Engineer: The target is the RNA-binding protein KhpA from Thermorudis: MSGLIRYLASQLVERPDAIQIRSRRRGRAVIIRLSVAPDQLGKVIGREGRIARAMRTLLSIAAIRYGVHASLTIDDQIEPEQQPATEA

The starting nanobody, numbered sequentially along its chain, is: QVQLQESGGGLVQAGGSLRLSCAASGITISDHAVAWYRQTPGKQRERIAIIDIDGRIDYVDSVKGRFTISRDDAKNTMYLQMNSLIPEDTAVYYCNLARDVYGVEVLFWGRGTQVTVSS

A model of the two together, with the target as the first chain:
């Protein structure tokens, strides 16, 4: 599911290598956070949120295949290394 | 393009006061929950004050009674009044806007301003 969101975001932004994706699983719930450069955030949200809504819909369909409930958070934070020892 | 810019940070002695401002451009804060977060090195960013979209205000216990969040929608700016500062308040402070867009949480962050409280 993170791969789906990374693929979609990479088609929308100018700097796909600046995309950060984190996921957290809590039982059958999966929370996916998409972070992009501040100047690119509008491209992943779209006019009136239409792009973000479409990504959420596709994510929900994919989640059925994996038997989970997925949620999407989008932010403009490219976090500096806050955990210098935990780059994965 | 959306930008949030904090100002008003700096060095202050314990017991002192600072007022942080966060000016927004490219986005209207009136449609968002507004919040202040802070972060110390090696720790996760924590939300310390929020005005939600219904106007409800909440604070973490460590700042309650000392800090006051406010917003001025006409100036597109949010504020944090910080009184009775203690050294434990030393951190980078970030403003934040949050909105739900069809079940997607969308967050906007400021770049941060350093607040240092000397004993």
């Amino acid at each position: 599911m993170s791969g789906l969101i990374r693929y979609l975001a990479s088609q929308l932004v100018e700097r796909p290598d600046a995309i950060q994706i984190r996921s957290r699983r809590r039982g059958r719930a999966v929370i996916i956070r998409l972070s992009v450069a501040p100047d690119q955030l509008g491209k992943v949200i779209g006019r009136e949120g239409r792009i973000a809504r479409a990504m959420r819909t596709l994510l929900s369909i994919a989640a059925i295949r994996y038997g989970v409930h997925a949620s999407l958070t989008i932010d403009d934070q490219i976090e500096p290394e806050q955990q210098p020892a935990t780059e994965a | 393009q959306v930008q949030l810019q904090e100002s008003g940070g700096g060095l202050v002695q314990a017991g002192g006061s600072l007022r942080l401002s966060c000016a927004a451009s490219g986005i209207t804060i009136s449609d968002h929950a507004v919040a202040w977060y802070r972060q110390t090195p090696g720790k996760q960013r924590e939300r310390i004050a929020i005005i939600d979209i219904d106007g409800r205000i909440d604070y973490v216990d460590s700042v309650k009674g000392r800090f006051t969040i406010s917003r001025d929608d006409a100036k597109n700016t949010m504020y944090l009044q910080m009184n009775s500062l203690i050294p434990e308040d030393t951190a980078v402070y970030y403003c934040n806007l949050a909105r739900d867009v069809y079940g997607v949480e969308v967050l906007f962050w400021g770049r941060g301003t350093q607040v240092t409280v000397s004993s």

Analyst: Every structure and every effect on binding here comes from computation, not experiment.

Engineer: Suppose the binder's CDR3 loop carries Tyr102→Asn, Val106→Ile and Leu107→Phe. Is it predicted to bind more poorly?

Analyst: Yes, more poorly. Asn102 gains hydrogen bonds to the backbone of target Glu48 and Gly49, Ile106 reaches target Ile74, and Phe107 adds backbone pairing with target Asp76. But position 102 loses its backbone hydrogen bond to target Arg56, and both position 107 and binder Trp109 lose interactions with target Asp75. Those losses may outweigh the gains. The starting design remains the parent.

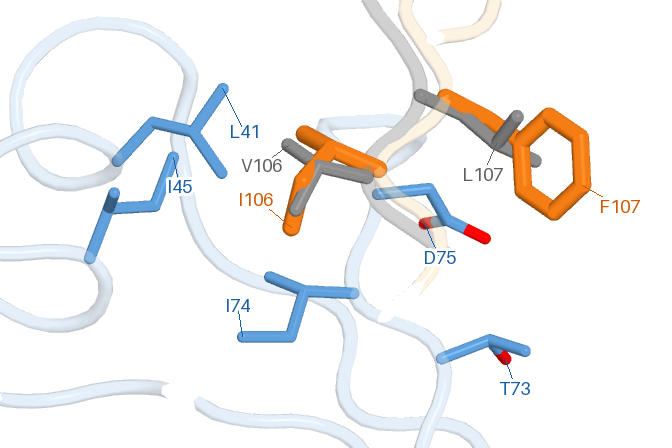
Leu107→Phe and Val106→Ile near target Leu41, Ile45 and Thr73 to Asp75, with old side chains gray, new ones orange and target residues blue. Each close-up shows one of several predicted models, with close polar atoms joined by dashes; the discussion ignores those that don't recur across predictions.

Engineer: With Tyr102→Phe and Gly103→Glu, would the modelled binder hold on more firmly?

Analyst: No, less firmly. In the parent, Tyr102 rests against Arg53 on a target helix, while Gly103 only grazes target Arg56 and Leu72. Glutamate might seem suited to those arginines, but the variant has no reliable pose to show such a pairing.

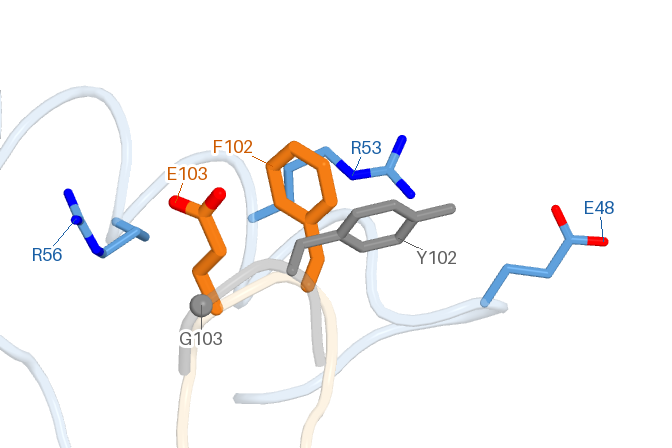
Tyr102→Phe and Gly103→Glu near target Glu48, Arg53 and Arg56.

Engineer: With Val101→Leu, Gly103→Asp and Leu107→Glu, does the predicted binder become less sticky?

Analyst: Yes, much less, and its placement is uncertain. Val101 only skims target Gly49, but Leu107 lies against Thr73 and Asp75 on a target strand. A glutamate there could repel Asp75.

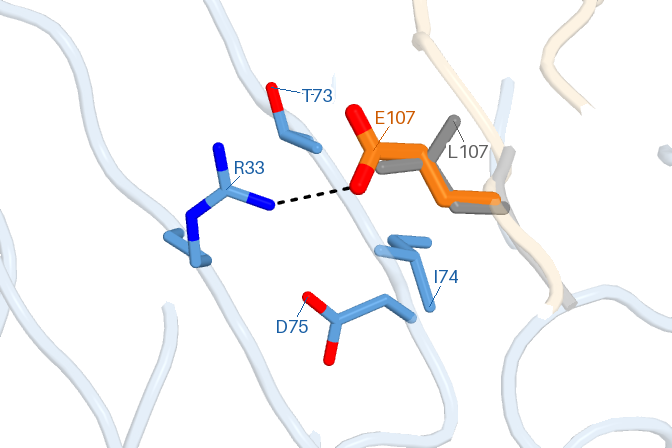
Leu107→Glu with target Arg33, Thr73, Ile74 and Asp75.

Engineer: Suppose Tyr102→Glu and Phe108→Arg are present. Is predicted binding poorer?

Analyst: Yes, far poorer, with no dependable model of the complex. The parent's rings lie against target Arg53 and Leu41, respectively. Both give way to charges, and arginine seems a poor partner for the nonpolar Leu41.

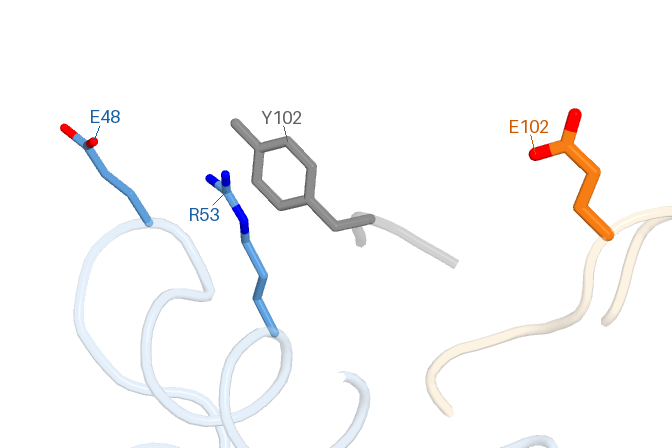
Tyr102→Glu laid onto the parent's pose, near target Glu48 and Arg53.

Engineer: Would Tyr102→Asp, Gly103→Asn and Glu105→Phe give a firmer predicted hold?

Analyst: No, a far weaker one. The parent's Glu105 touches target Thr73 and pairs its backbone with target Leu72 and Ile74, like an extra strand in a sheet. Phenylalanine could in principle keep that pairing, but no clear pose emerges to show which mutation hurts.

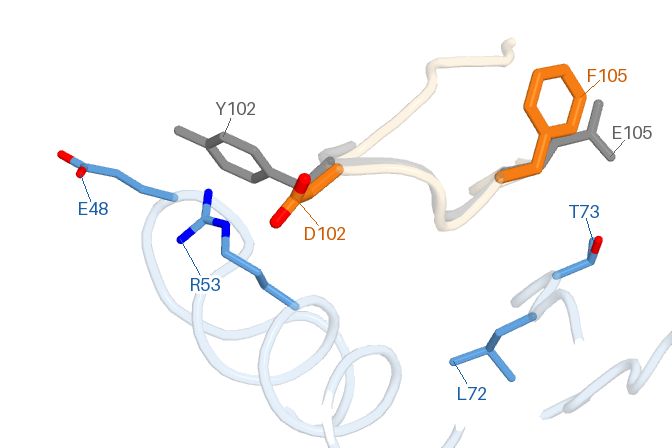
Glu105→Phe and Tyr102→Asp near target Glu48, Arg53, Leu72 and Thr73.

Engineer: Do Gly103→Ser and Glu105→Asp make the modelled binder less sticky?

Analyst: Yes, much less, and the pose is unresolved. Both changes are small, but glycine permits backbone turns that other residues resist, and aspartate favors strands less than glutamate does. Either could disturb the loop's approach to the target strand.

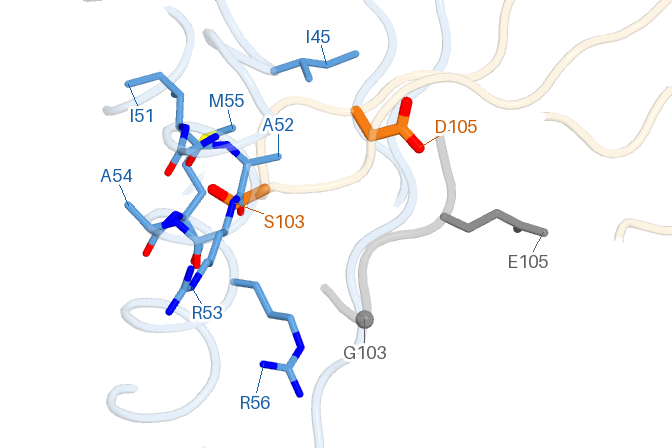
Glu105→Asp and Gly103→Ser laid onto the parent's pose, with target Ile45 and Arg50 to Arg56.

Engineer: Suppose we have Gly103→Phe and Val104→Glu. Is that a poorer binder in the prediction?

Analyst: Yes, far poorer. Val104 nestles between helix and strand, among target Ala52, Arg56, Leu72 and Ile74. Burying a charge in that largely nonpolar spot is probably costly, though the glycine changes too and the new contacts are uncertain.

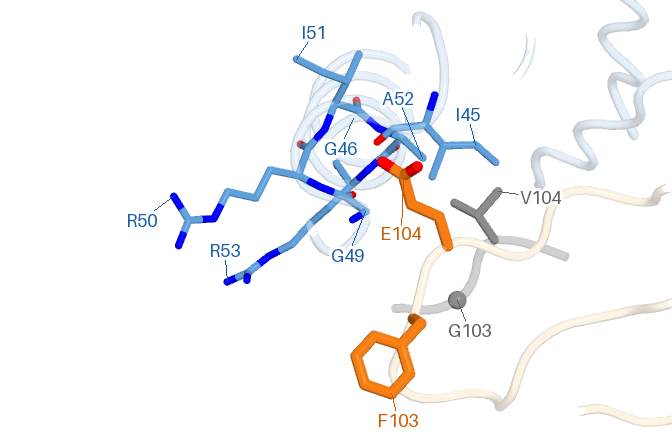
Val104→Glu and Gly103→Phe laid onto the parent's pose, near target Ile45, Gly49, Ala52 and Arg53.

Engineer: Would the binder be expected to grip more firmly with Tyr102→Val and Gly103→Met?

Analyst: No, less firmly. Val102 keeps the contacts with target Arg53 and Arg56 and adds Gly49, while Met103 leans on Arg56. However, binder Glu105 loses touch with target Thr73. The added bulk may shift the loop, but the contacts don't clearly explain the decline.

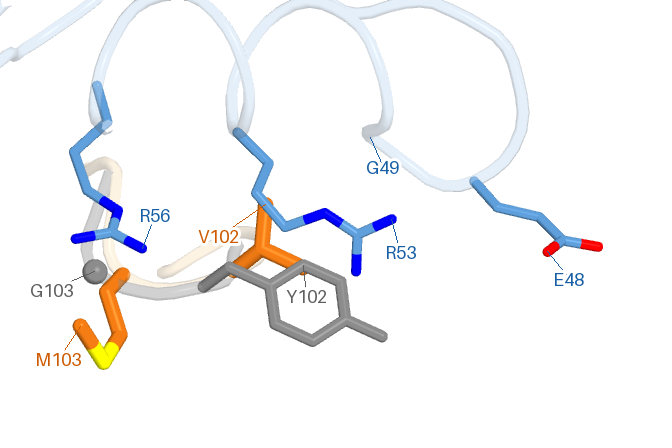
Tyr102→Val and Gly103→Met near target Glu48, Gly49, Arg53 and Arg56.

Engineer: With Gly103→Leu, Leu107→Val and Phe108→Ile, does predicted stickiness fall?

Analyst: Yes, sharply, and no trustworthy pose remains. The smaller side chains at 107 and 108 may cover target Thr73, Asp75 and Leu41 less well, or losing the glycine may be the problem.

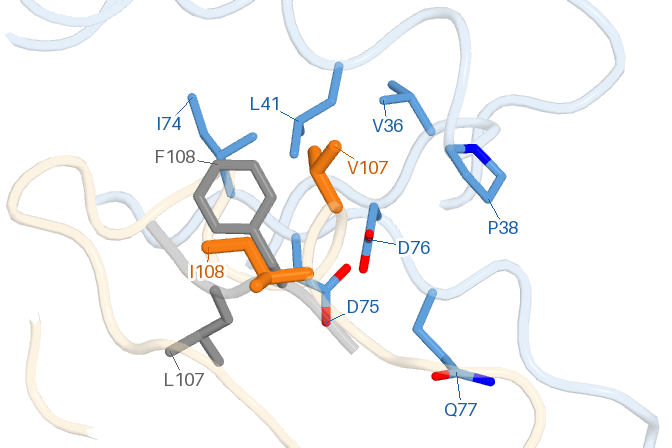
Leu107→Val and Phe108→Ile laid onto the parent's pose, near target Leu41 and Ile74 to Gln77.

Engineer: Suppose Val106→Phe and Leu107→Lys are present. Does the modelled binder get poorer?

Analyst: Yes, far poorer. Val106 sits against Ile45 on a target helix, where a ring may be too large. Lysine could in principle pair with target Asp75, but the pose is too uncertain to support that.

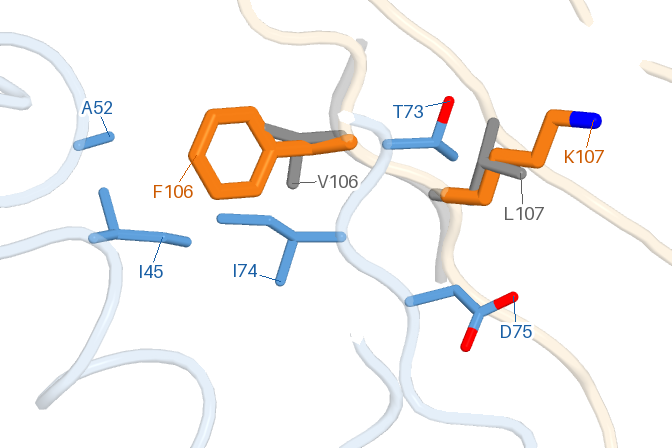
Leu107→Lys and Val106→Phe near target Ile45, Ala52 and Thr73 to Asp75.

Engineer: Would Glu105→Asp with Leu107→Val tighten the predicted hold?

Analyst: No, it loosens, and the binder's placement is unclear. Both parent residues pair their backbones with the target strand and touch its Thr73. Shortening both may weaken that fit, even with charge and nonpolar character preserved.

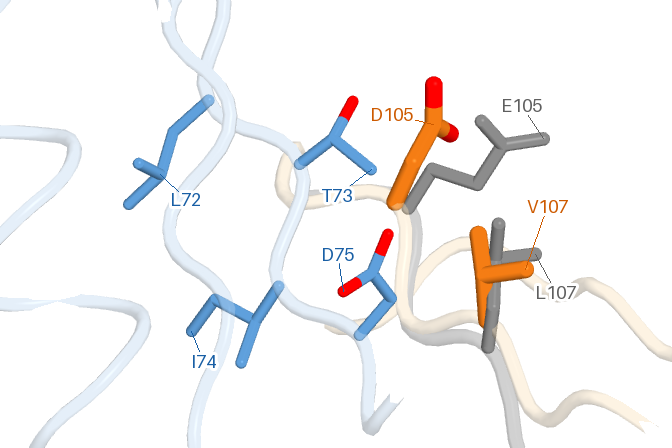
Leu107→Val and Glu105→Asp beside target Leu72 to Asp75.

Engineer: Is the Tyr102→Glu, Gly103→Ala variant predicted to be less sticky?

Analyst: Yes, much less, with no settled pose. Glutamate removes the ring resting on target Arg53 and brings a negative charge near target Glu48. Even alanine's methyl group could also restrict the turn at 103.

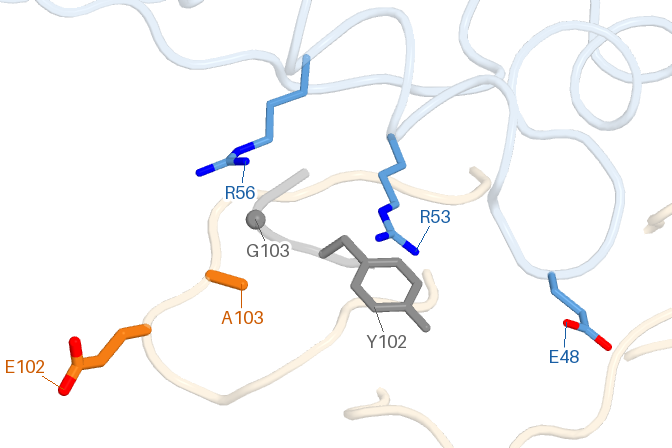
Tyr102→Glu and Gly103→Ala laid onto the parent's pose, near target Glu48, Arg53 and Arg56.

Engineer: Suppose the mutations are Gly103→Tyr and Leu107→Asp. Is binding expected to be poorer?

Analyst: Yes, far poorer. Tyrosine adds bulk where glycine just brushes target Arg56 and Leu72, and aspartate puts like charge beside target Asp75. Both are plausible causes, but no reliable structure separates them.

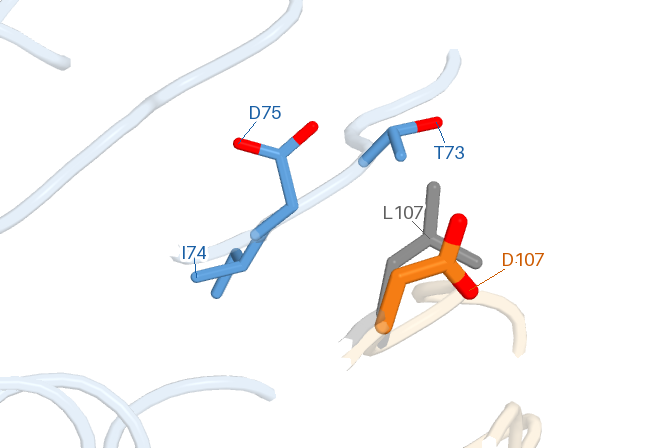
Leu107→Asp beside target Thr73, Ile74 and Asp75.

Engineer: With Tyr102→Phe and Val106→Ala, would the modelled grip be firmer?

Analyst: No, far weaker, and the pose is in doubt. Position 102 keeps a ring but loses its polar group, while alanine may be too short to reach target Ile45 as valine does.

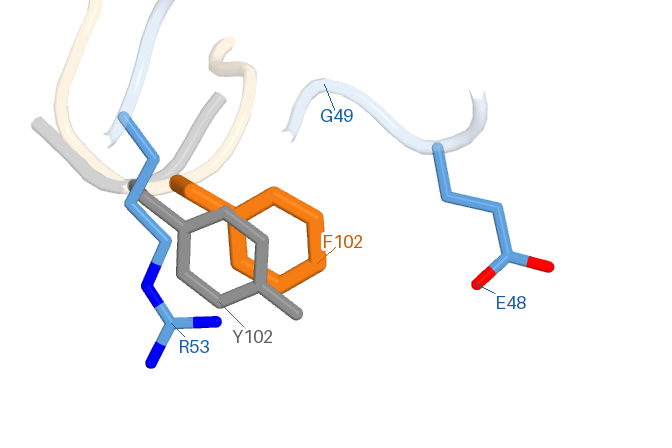
Tyr102→Phe near target Glu48, Gly49 and Arg53.

Engineer: Do Tyr102→His and Phe108→Tyr make the binder less sticky in the prediction?

Analyst: No, stickier. His102 still lies against target Arg53, and now also touches Gly49 and hydrogen-bonds to the backbone of Glu48 in the adjoining target loop. The backbone bond to target Arg56 passes to binder Gly103, and Tyr108 keeps the contact with target Leu41.

A compact polar ring may suit 102 by combining packing with hydrogen bonding. The bond alone is no guarantee, since the earlier Asn102 variant has it too, and Tyr108 may share the credit. This variant becomes the parent.

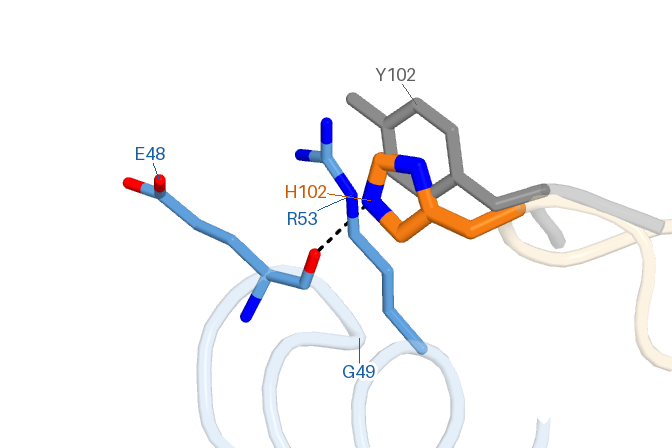
Tyr102→His near target Glu48, Gly49 and Arg53.

Engineer: Suppose that parent gains His32→Asn, Ile53→Val and Leu107→Asn. Is it predicted to be a poorer binder?

Analyst: No, a better one. Binder positions 32 and 53, in CDR1 and CDR2, make no lasting target contact before or after. Asn107 gives up target Thr73 but hydrogen-bonds to Asp75 and extends the backbone pairing from Ile74 to Asp76. A neutral amide can donate a hydrogen bond to that acid without repelling it.

Nearby, binder Val106 reaches target Leu41, Tyr108 meets Asp76, and Gly110's backbone bonds to Gln77. Binder Trp109 loses its packing against Asp75 and a hydrogen bond to Gln77, and Gly103 loses its bond to Arg56. Asn107 is the likeliest contributor, though it isn't isolated. All three mutations carry forward.

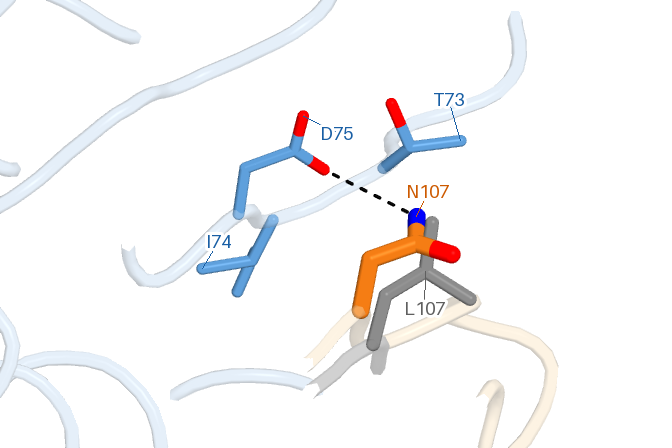
Leu107→Asn beside target Thr73, Ile74 and Asp75.

Engineer: Would His102→Phe and Tyr108→Phe give this parent a firmer predicted hold?

Analyst: No, a far weaker one. Phe108 touches target Leu41 and Asp76 just as tyrosine does. Phe102 stays against target Gly49 and Arg53 but loses the hydrogen bonds that the parent's His102 makes to Glu48 and Arg56. That points to position 102, although the missing hydroxyl at 108 could matter too.

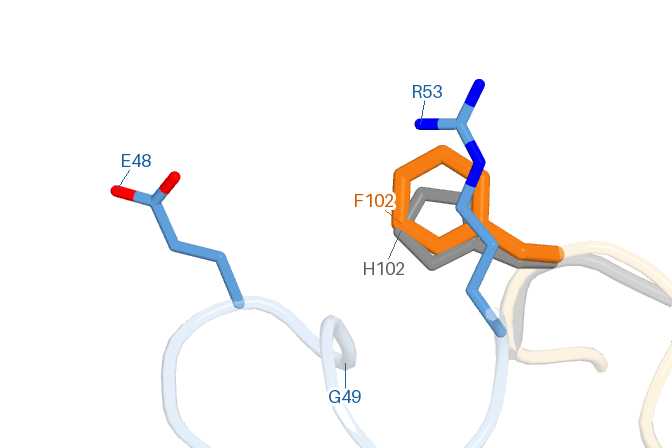
His102→Phe near target Glu48, Gly49 and Arg53.

Engineer: Which design comes out best overall?

Analyst: The one with His32→Asn, Ile53→Val, Tyr102→His, Leu107→Asn and Phe108→Tyr. Its interface is modelled with confidence, and it is predicted to bind far better than the starting design: QVQLQESGGGLVQAGGSLRLSCAASGITISDNAVAWYRQTPGKQRERIAIIDVDGRIDYVDSVKGRFTISRDDAKNTMYLQMNSLIPEDTAVYYCNLARDVHGVEVNYWGRGTQVTVSS

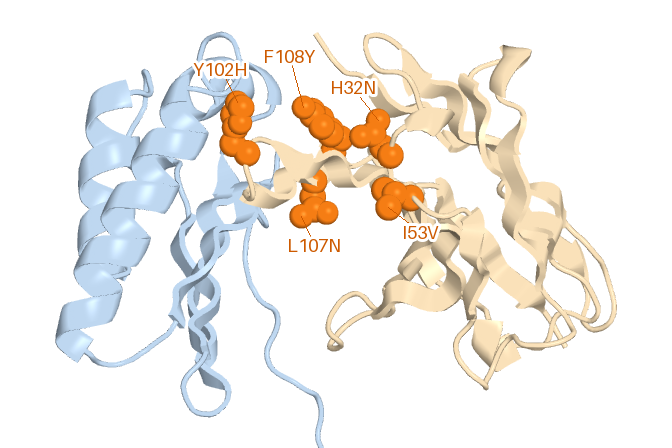
The whole final complex, with the target pale blue, the binder pale orange and the side chains that differ from the start as orange spheres.

Engineer: What does this target want from a binder?

Analyst: The predictions favor a CDR3 whose backbone, at 105 and 107, pairs with the target around Ile74 and Asp76, with framework residues Arg45, Trp109 and Gly110 meeting target Gln77. They favor compact nonpolar side chains at 104 and 106, facing the patch of target Leu41, Ile45, Ala52, Leu72 and Ile74, and an aromatic ring at 108 against Leu41. At the edges they favor hydrogen bonding: histidine at 102 for the target's Glu48 backbone, and asparagine at 107 for its Asp75.

They disfavor replacing binder Gly103 or Glu105, resizing Val106, putting phenylalanine or an acid at 102, and adding charge at 104, 107 or 108. Every variant changes several residues at once, so these preferences for individual positions remain inferences.